Minibinder changes against a Bacteroidota NUDIX hydrolase

A proline set among the charged residues of a loop marked the site on this target, a NUDIX hydrolase from Bacteroidota. The starting design, an 85-residue minibinder, met that loop with its first and third helices, and the third helix also lay across neighboring parts of the target.

Target sequence (possibly one domain of the protein): MSKNLKYISSLLAVDCLIFGFENQMLKVLLIKRKLEPYQNEWSLMGGFLKREESADESASRVLKELTGLDGVFMEQIKTFSKYDRDPTERVISIVYSSLIDVRKFETLLNQEYEARWFKITEVPDLLFDHAEMVIAGRDHLKKKAALQPILFELLAEKFTLPQIQQLYEEVFEANFDKRNFSRKLLASKLLKKLDEKDKSGSKKGAFYYQLDKQTNHYNFNILLNLAYSQL

Starting binder sequence: ESRLRRELHREIEIFRKARESGDIRRIRRVIKRLKRFKKRVKRAIEREAKGPGGRKSPRYIDLMTIYRNAKQMIKILRYALRQLQ

Folding the sequences together gives this model.
Amino acid sequence: MSKNLKYISSLLAVDCLIFGFENQMLKVLLIKRKLEPYQNEWSLMGGFLKREESADESASRVLKELTGLDGVFMEQIKTFSKYDRDPTERVISIVYSSLIDVRKFETLLNQEYEARWFKITEVPDLLFDHAEMVIAGRDHLKKKAALQPILFELLAEKFTLPQIQQLYEEVFEANFDKRNFSRKLLASKLLKKLDEKDKSGSKKGAFYYQLDKQTNHYNFNILLNLAYSQL
Amino acid sequence: ESRLRRELHREIEIFRKARESGDIRRIRRVIKRLKRFKKRVKRAIEREAKGPGGRKSPRYIDLMTIYRNAKQMIKILRYALRQLQ
Repeated sequence: MSKNLKYISSLLAVDCLIFGFENQMLKVLLIKRKLEPYQNEWSLMGGFLKREESADESASRVLKELTGLDGVFMEQIKTFSKYDRDPTERVISIVYSSLIDVRKFETLLNQEYEARWFKITEVPDLLFDHAEMVIAGRDHLKKKAALQPILFELLAEKFTLPQIQQLYEEVFEANFDKRNFSRKLLASKLLKKLDEKDKSGSKKGAFYYQLDKQTNHYNFNILLNLAYSQL
Repeated sequence: ESRLRRELHREIEIFRKARESGDIRRIRRVIKRLKRFKKRVKRAIEREAKGPGGRKSPRYIDLMTIYRNAKQMIKILRYALRQLQ
């Protein structure tokens, strides 16, 4: 087929921005490349679409290759298409984000890269425009978490109120009053209190909670108030 | 700057032709050209870091991306030279 040189001919890629929460810190999963021409350079994990793949299918494959996890929901967040983002090839990348429980992640040995978690505030220099992707993903996560109870995907099934508060503070880059945060979160009716306590931090301990999977009703105004009441 | 972005596009085209050529002299010339470009981008980065927004400004981040690409092009051409020699 003859192509008009005025219009684009481009490879399509996906890049996977994977958030985790560990040791009270928001983290992103990065790879260190082992092969030339980008040996020892850090980047997001990505890949080109195969001829018969949709972008969603490519993102699922890349996530599975990187983490071993199946069935993890990924969300397409932005397309990066600047001519100069990759000097070797004309590449358009569709960025996906996912939130995973770091404890379920299992690094597999790989000849092409080494995967590591980085604190979101300590991300190294990245290839291509991947630093801009991290910024875009943080902004998207912040906006989404203000409207939907998505941050619970980063926690164990059972968690304490200080744990979820720390996560909200990391995502919104803010400090919340403990009593006000707890009152608003419990008023949301999103959580079920458990009899079990975590005693690792104090002698009285903190009660465990879990997301109430049976509720069909959310008060999303409380999530918005939770995120922005300290402004 | 917008000017440096337009220059990057030209440098990419020159880089691709040099890489495809397999010509040691041409590749060496393009490496020197890219080093000069990279130096100019670095000076723009230093000026932007002192301005409003500092290292957090959108222009600073864009300039860092341009600089990174220039570095990568040089690295790739040096690798190509090693394979030809």

The proline was target Pro87. All structures and effects on binding described here were a computer model's presumably reasonable estimates, and none was measured. Each mutant was made from the working design, meaning the best binder up to that point, and was compared with it. Every change was in the binder.

Mutant 1. Arg19Thr + Lys75His was predicted to weaken binding greatly. Binder Lys75, in helix 3, had formed a salt bridge with target Glu41 and a hydrogen bond to the backbone of target Gln39, while Arg19, in helix 1, had only grazed target Thr88. The mutant could not be placed reliably on the target, so its contacts were unknown. A shorter, mostly neutral histidine would probably replace the lysine poorly, but either change could have been responsible.

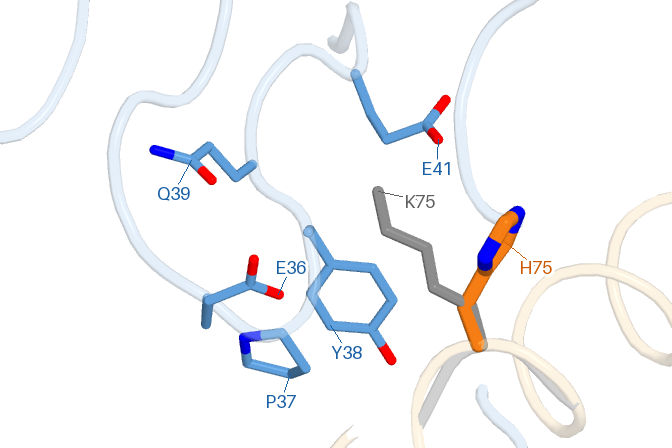
Lys75His, laid onto the earlier design's pose, with the old side chain gray, the new one orange and target residues, including Gln39 and Glu41, blue. Dashes in these pictures mark polar contacts in a single prediction; the text follows the consensus of the predictions, so the two can differ.

Mutant 2. Asp62Glu + Gln72Gly, both in helix 3, left predicted binding about the same and was not kept. Binder position 62 stayed acidic and near target Glu132. Glycine gave up most of the packing that binder Gln72 had made against target Tyr38 and Leu127. New contacts elsewhere, including a salt bridge from binder Arg82 to target Glu36, may have offset that loss.

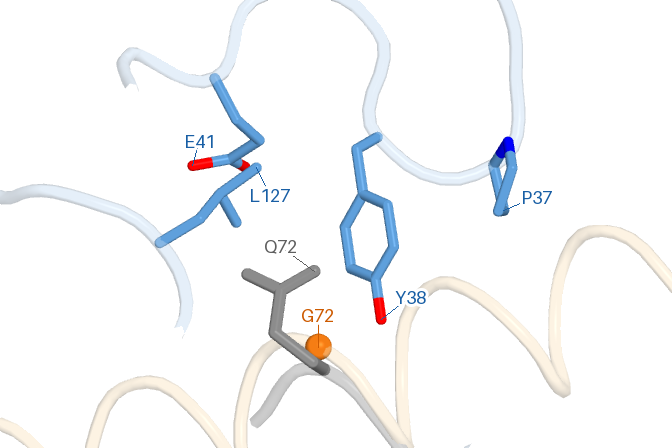
Gln72Gly beside target Pro37, Tyr38, Glu41 and Leu127.

Mutant 3. On its own, Arg19Asn was predicted to weaken binding. The shorter side chain no longer reached target Thr88, and binder Arg16, one turn away in helix 1, lost its hydrogen bonds to target Tyr83 and the Asp86 backbone. A long arginine may suit the edge of this acidic loop, although its own contact had been slight and explained little.

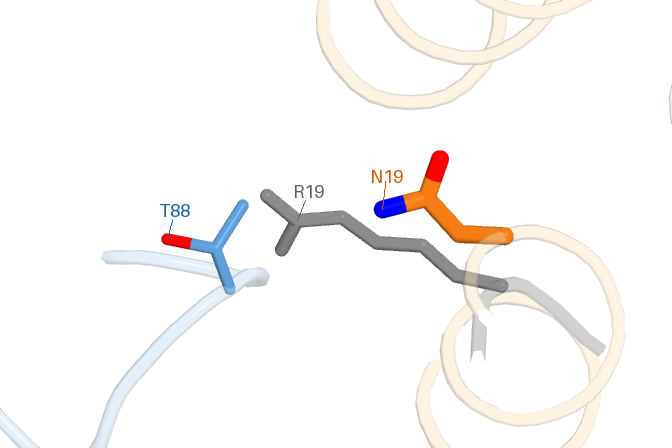
Arg19Asn next to target Thr88.

Mutant 4. With Phe15Ser, binding was predicted to weaken sharply. The phenylalanine, in helix 1, had rested against target Thr88, and the serine mutant had no dependable placement on the target. Serine is small, polar and a poor helix former, so it may have unsettled the helix as well as removing that contact.

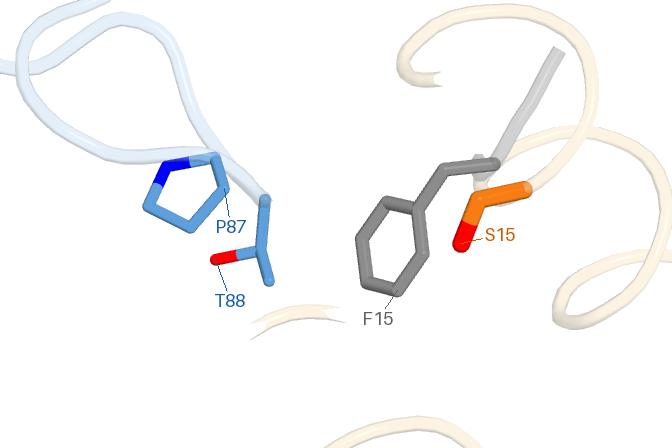
Phe15Ser with target Pro87 and Thr88.

Mutant 5. Gln72Ile was predicted to strengthen binding, and this mutant became the working design. Like the glutamine, the isoleucine lay against target Tyr38 and Leu127, but a wholly nonpolar side chain probably matched that ring and leucine better. Binder Lys75 also settled against target Tyr38, and binder Arg19 gained packing and a backbone hydrogen bond at target Thr88. The improvement came despite the loss of a salt bridge between binder Arg68 and target Glu41.

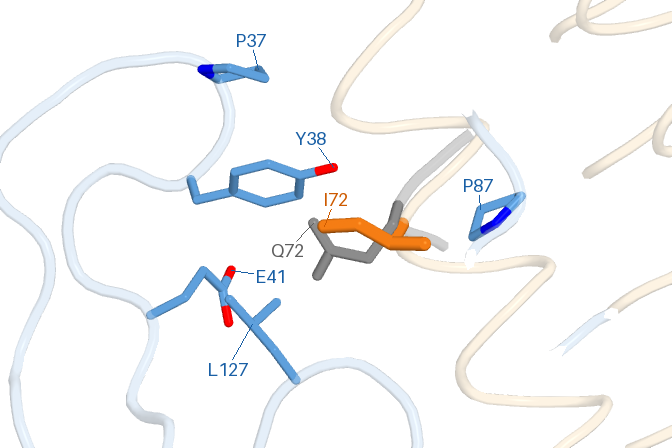
Gln72Ile among target Pro37, Tyr38, Glu41, Pro87 and Leu127.

Mutant 6. Leu8Ala, in helix 1, made little difference to predicted binding and was not carried forward. The leucine had leaned on target Asp84, whereas alanine made no lasting contact with the target. A hydrocarbon side chain against a charged aspartate had presumably contributed little.

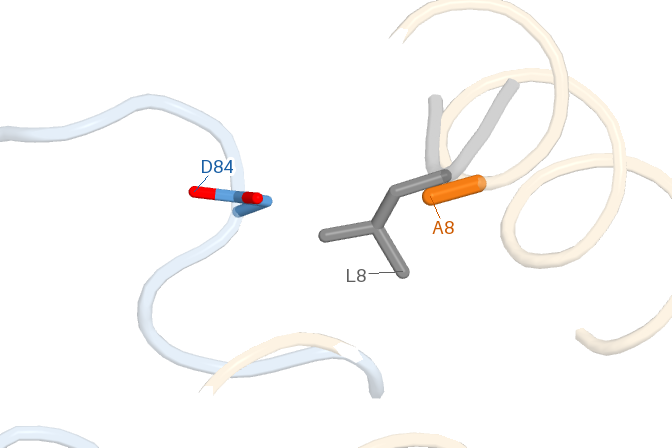
Leu8Ala near target Asp84.

Mutant 7. Binding was predicted to strengthen with Asn69Tyr, which joined Gln72Ile in the working design. The asparagine, in helix 3, had hydrogen-bonded to the backbone of target Asp84. Tyrosine bonded to the backbone of target Arg85 instead, and it also nestled against target Arg85, Pro87 and Phe128. The likely advantage was that one side chain now supplied both a polar tip for the backbone and a broad ring for the proline and phenylalanine. Binder Arg16 gained contacts with the same loop, and binder Arg68 recovered its salt bridge.

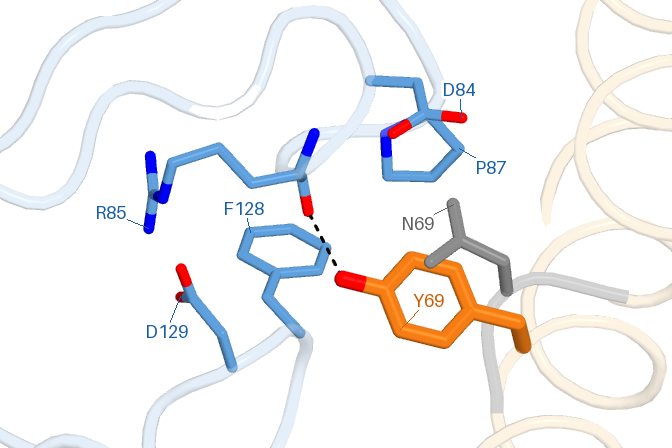
Asn69Tyr with target Asp84, Arg85, Pro87, Phe128 and Asp129.

Mutant 8. His9Tyr, in helix 1, was predicted to weaken binding. The histidine had both touched target Asp84 and hydrogen-bonded to it. Tyrosine stayed in contact but lost the bond, and the salt bridge from binder Arg68 to target Glu41 disappeared too. The hydroxyl probably sat too far out to stand in for the histidine's ring nitrogen.

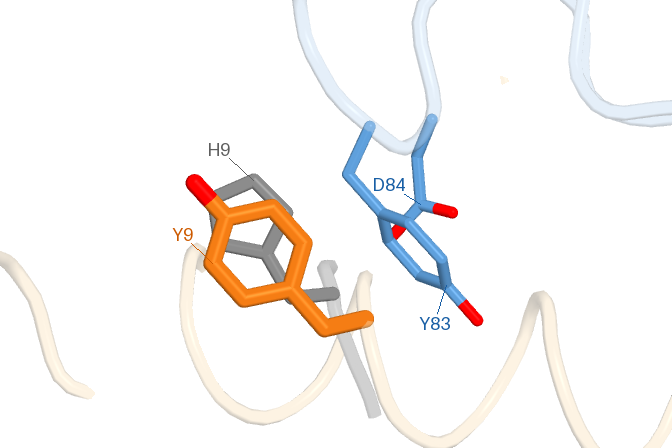
His9Tyr beside target Tyr83 and Asp84.

Mutant 9. Together, Phe15Pro + Tyr69Trp were predicted to weaken binding by a wide margin. Proline lost the contacts that binder Phe15 had made with target Pro87 and Thr88. Tryptophan still touched target Pro87, but gave up the backbone hydrogen bond and the packing against target Arg85 and Phe128. Proline could have distorted helix 1, and the bulkier ring could have fitted poorly, but the two effects were not separated.

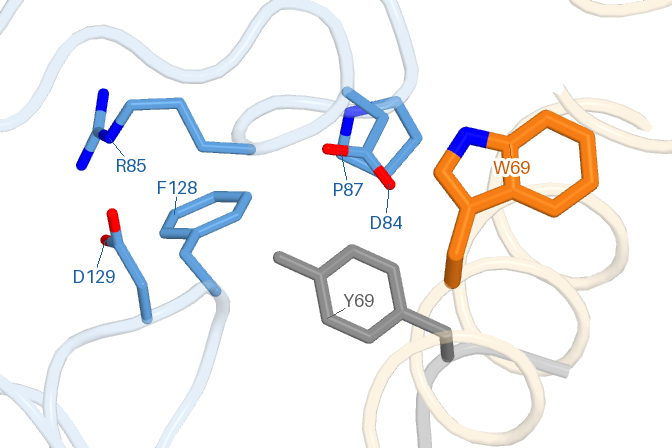
Tyr69Trp with target Asp84, Arg85, Pro87, Phe128 and Asp129.

Mutant 10. Predicted binding was essentially unchanged by Phe15Ala, and the working design kept its phenylalanine. Alanine did not reach target Pro87 or Thr88, but binder Ile76 and Arg16, respectively, picked up contacts with them. The ring therefore seemed dispensable here. Alanine favors a helix more than serine or proline does, which could explain the contrast, although serine had been tried before Ile72 and Tyr69 were in the binder, and proline only alongside another change.

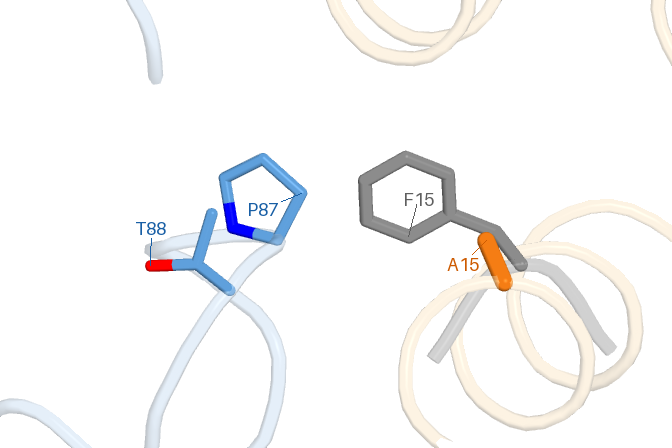
Phe15Ala near target Pro87 and Thr88.

Mutant 11. His9Phe was predicted to weaken binding severely. Phenylalanine lay against target Tyr83 and kept neither the hydrogen bond nor the packing with target Asp84. Binder Arg68 again lost its salt bridge. Taken with His9Tyr, this suggested that the position needed a well-placed hydrogen-bonding group for the aspartate, which an aromatic ring alone could not provide.

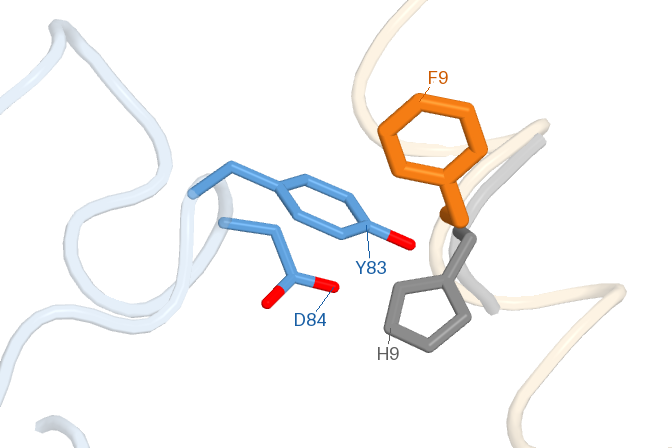
His9Phe beside target Tyr83 and Asp84.

Mutant 12. Arg68Gly, in helix 3, was predicted to strengthen binding and was taken into the working design. The arginine had paired with target Glu41 and rested on target Asp125, and glycine kept neither contact. Elsewhere, binder Tyr69 gained a hydrogen bond to the backbone of target Asp129, and binder Arg5 formed a salt bridge with target Glu132, although binder Asp62 also came near that negative charge. Removing a bulky side chain may have let the binder seat differently, since the contacts lost at position 68 could not explain a gain.

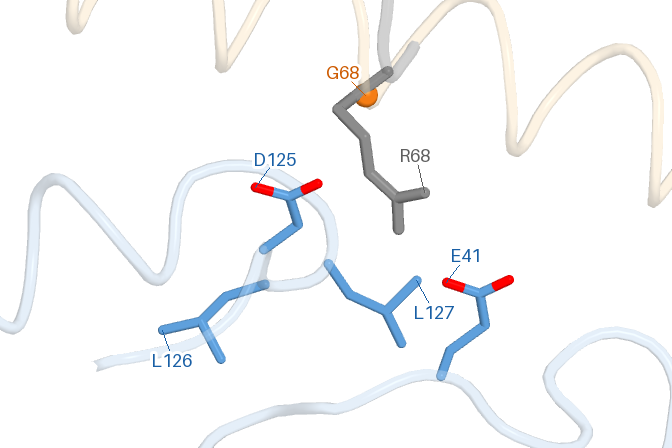
Arg68Gly with target Glu41, Asp125, Leu126 and Leu127.

Mutant 13. The pair Glu13Arg + Met64Lys was predicted to strengthen binding, and both changes were carried forward. In helix 3, the methionine had only brushed target Asp125, whereas lysine formed a salt bridge with it. Position 13, in helix 1, had no stable contact with the target just before or after the change. The salt bridge was the visible gain, but both changes made the binder more positive against an acidic site, so neither could be credited alone.

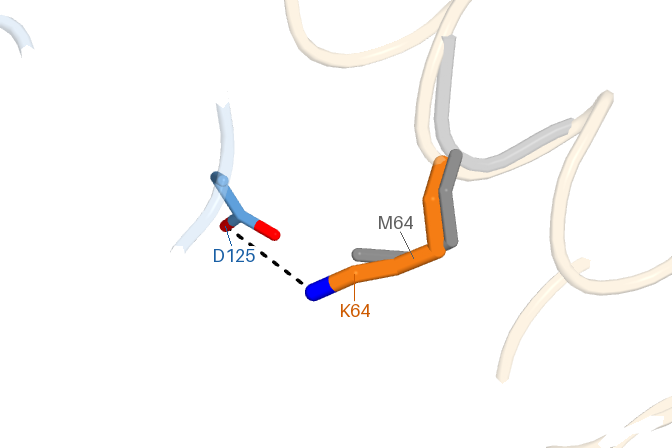
Met64Lys next to target Asp125.

Mutant 14. Ile45Val had no clear effect on predicted binding and was set aside. This position lay in helix 2 of the binder, and neither side chain engaged the target. The fold apparently tolerated a slightly smaller residue there.

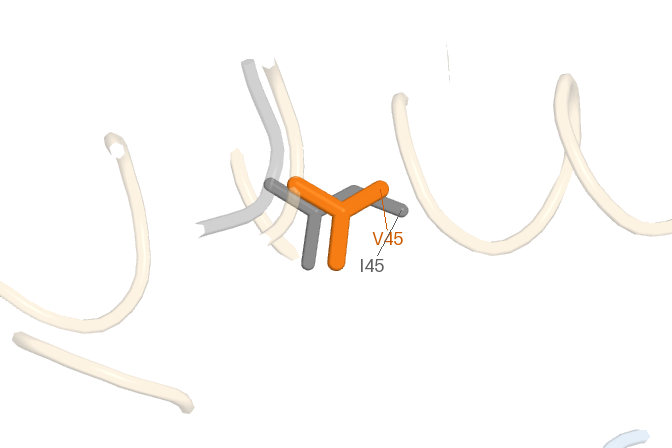
Ile45Val, with no target residue close enough to be drawn.

Mutant 15. With Tyr67Trp, in helix 3, predicted binding stayed about level, and the working design was unchanged. The tyrosine had made no persistent contact with the target, and the larger tryptophan only skimmed target Asp125. So marginal a contact with a charged residue presumably added little.

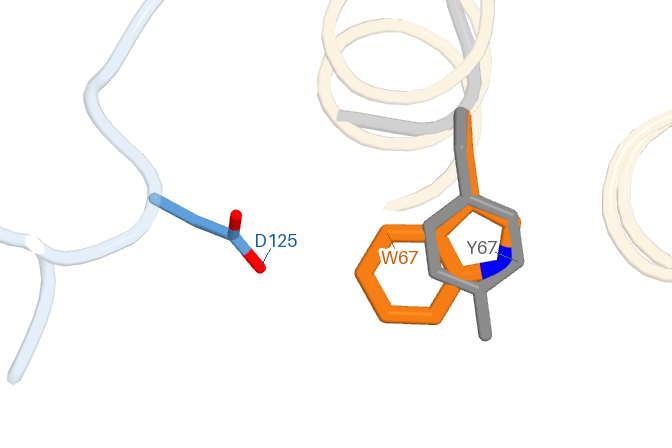
Tyr67Trp near target Asp125.

Mutant 16. Tyr69Val was predicted to weaken binding greatly. Valine still touched target Pro87, but lost the hydrogen bonds to the backbones of target Arg85 and Asp129 and the packing against target Arg85 and Phe128. Binder Arg5 also switched its salt bridge from target Glu132 to Asp84. As with tryptophan, touching the proline did not seem sufficient. Of the residues tried here, only tyrosine combined backbone hydrogen bonding with broad packing.

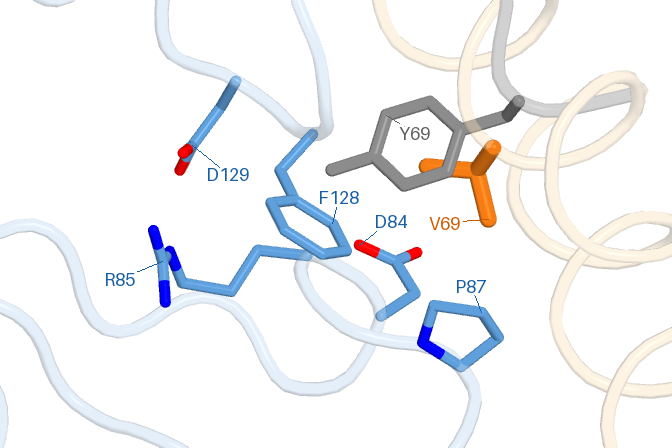
Tyr69Val with target Asp84, Arg85, Pro87, Phe128 and Asp129.

The best design overall was mutant 13, which carried Glu13Arg + Met64Lys + Arg68Gly + Asn69Tyr + Gln72Ile. It was predicted to bind far more strongly than the starting design, and its interface was modelled with confidence.

Final binder sequence: ESRLRRELHREIRIFRKARESGDIRRIRRVIKRLKRFKKRVKRAIEREAKGPGGRKSPRYIDLKTIYGYAKIMIKILRYALRQLQ

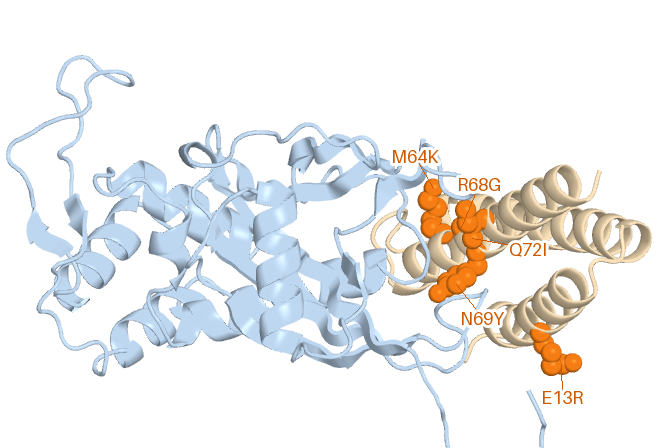
The whole final complex, with the target pale blue, the binder pale orange and the side chains that differ from the start as orange spheres.

The predictions favored a binder that held the target's Pro87 loop with both helices. From helix 3, that meant tyrosine at position 69, lying against target Arg85, Pro87 and Phe128 and bonding to nearby backbone. From helix 1, it meant histidine at 9 for target Asp84 and arginine over asparagine at 19. Binder Ile12, Arg16 and Met73 also contacted the loop, though they were never varied. Beyond the loop, the predictions favored nonpolar isoleucine at 72 against target Tyr38 and Leu127, and glycine over arginine at 68. Basic side chains met the surrounding acids, with binder Arg5 at target Glu132, binder Lys64 at target Asp125, binder Lys71 and Lys75 at target Glu41, and binder Arg82 at target Glu36.

The substitutions tried at binder positions 8, 45 and 67 mattered little, as did alanine at 15. The predictions disfavored tyrosine or phenylalanine at 9, serine at 15 and valine at 69, while Arg19Thr + Lys75His and Phe15Pro + Tyr69Trp were disfavored as pairs.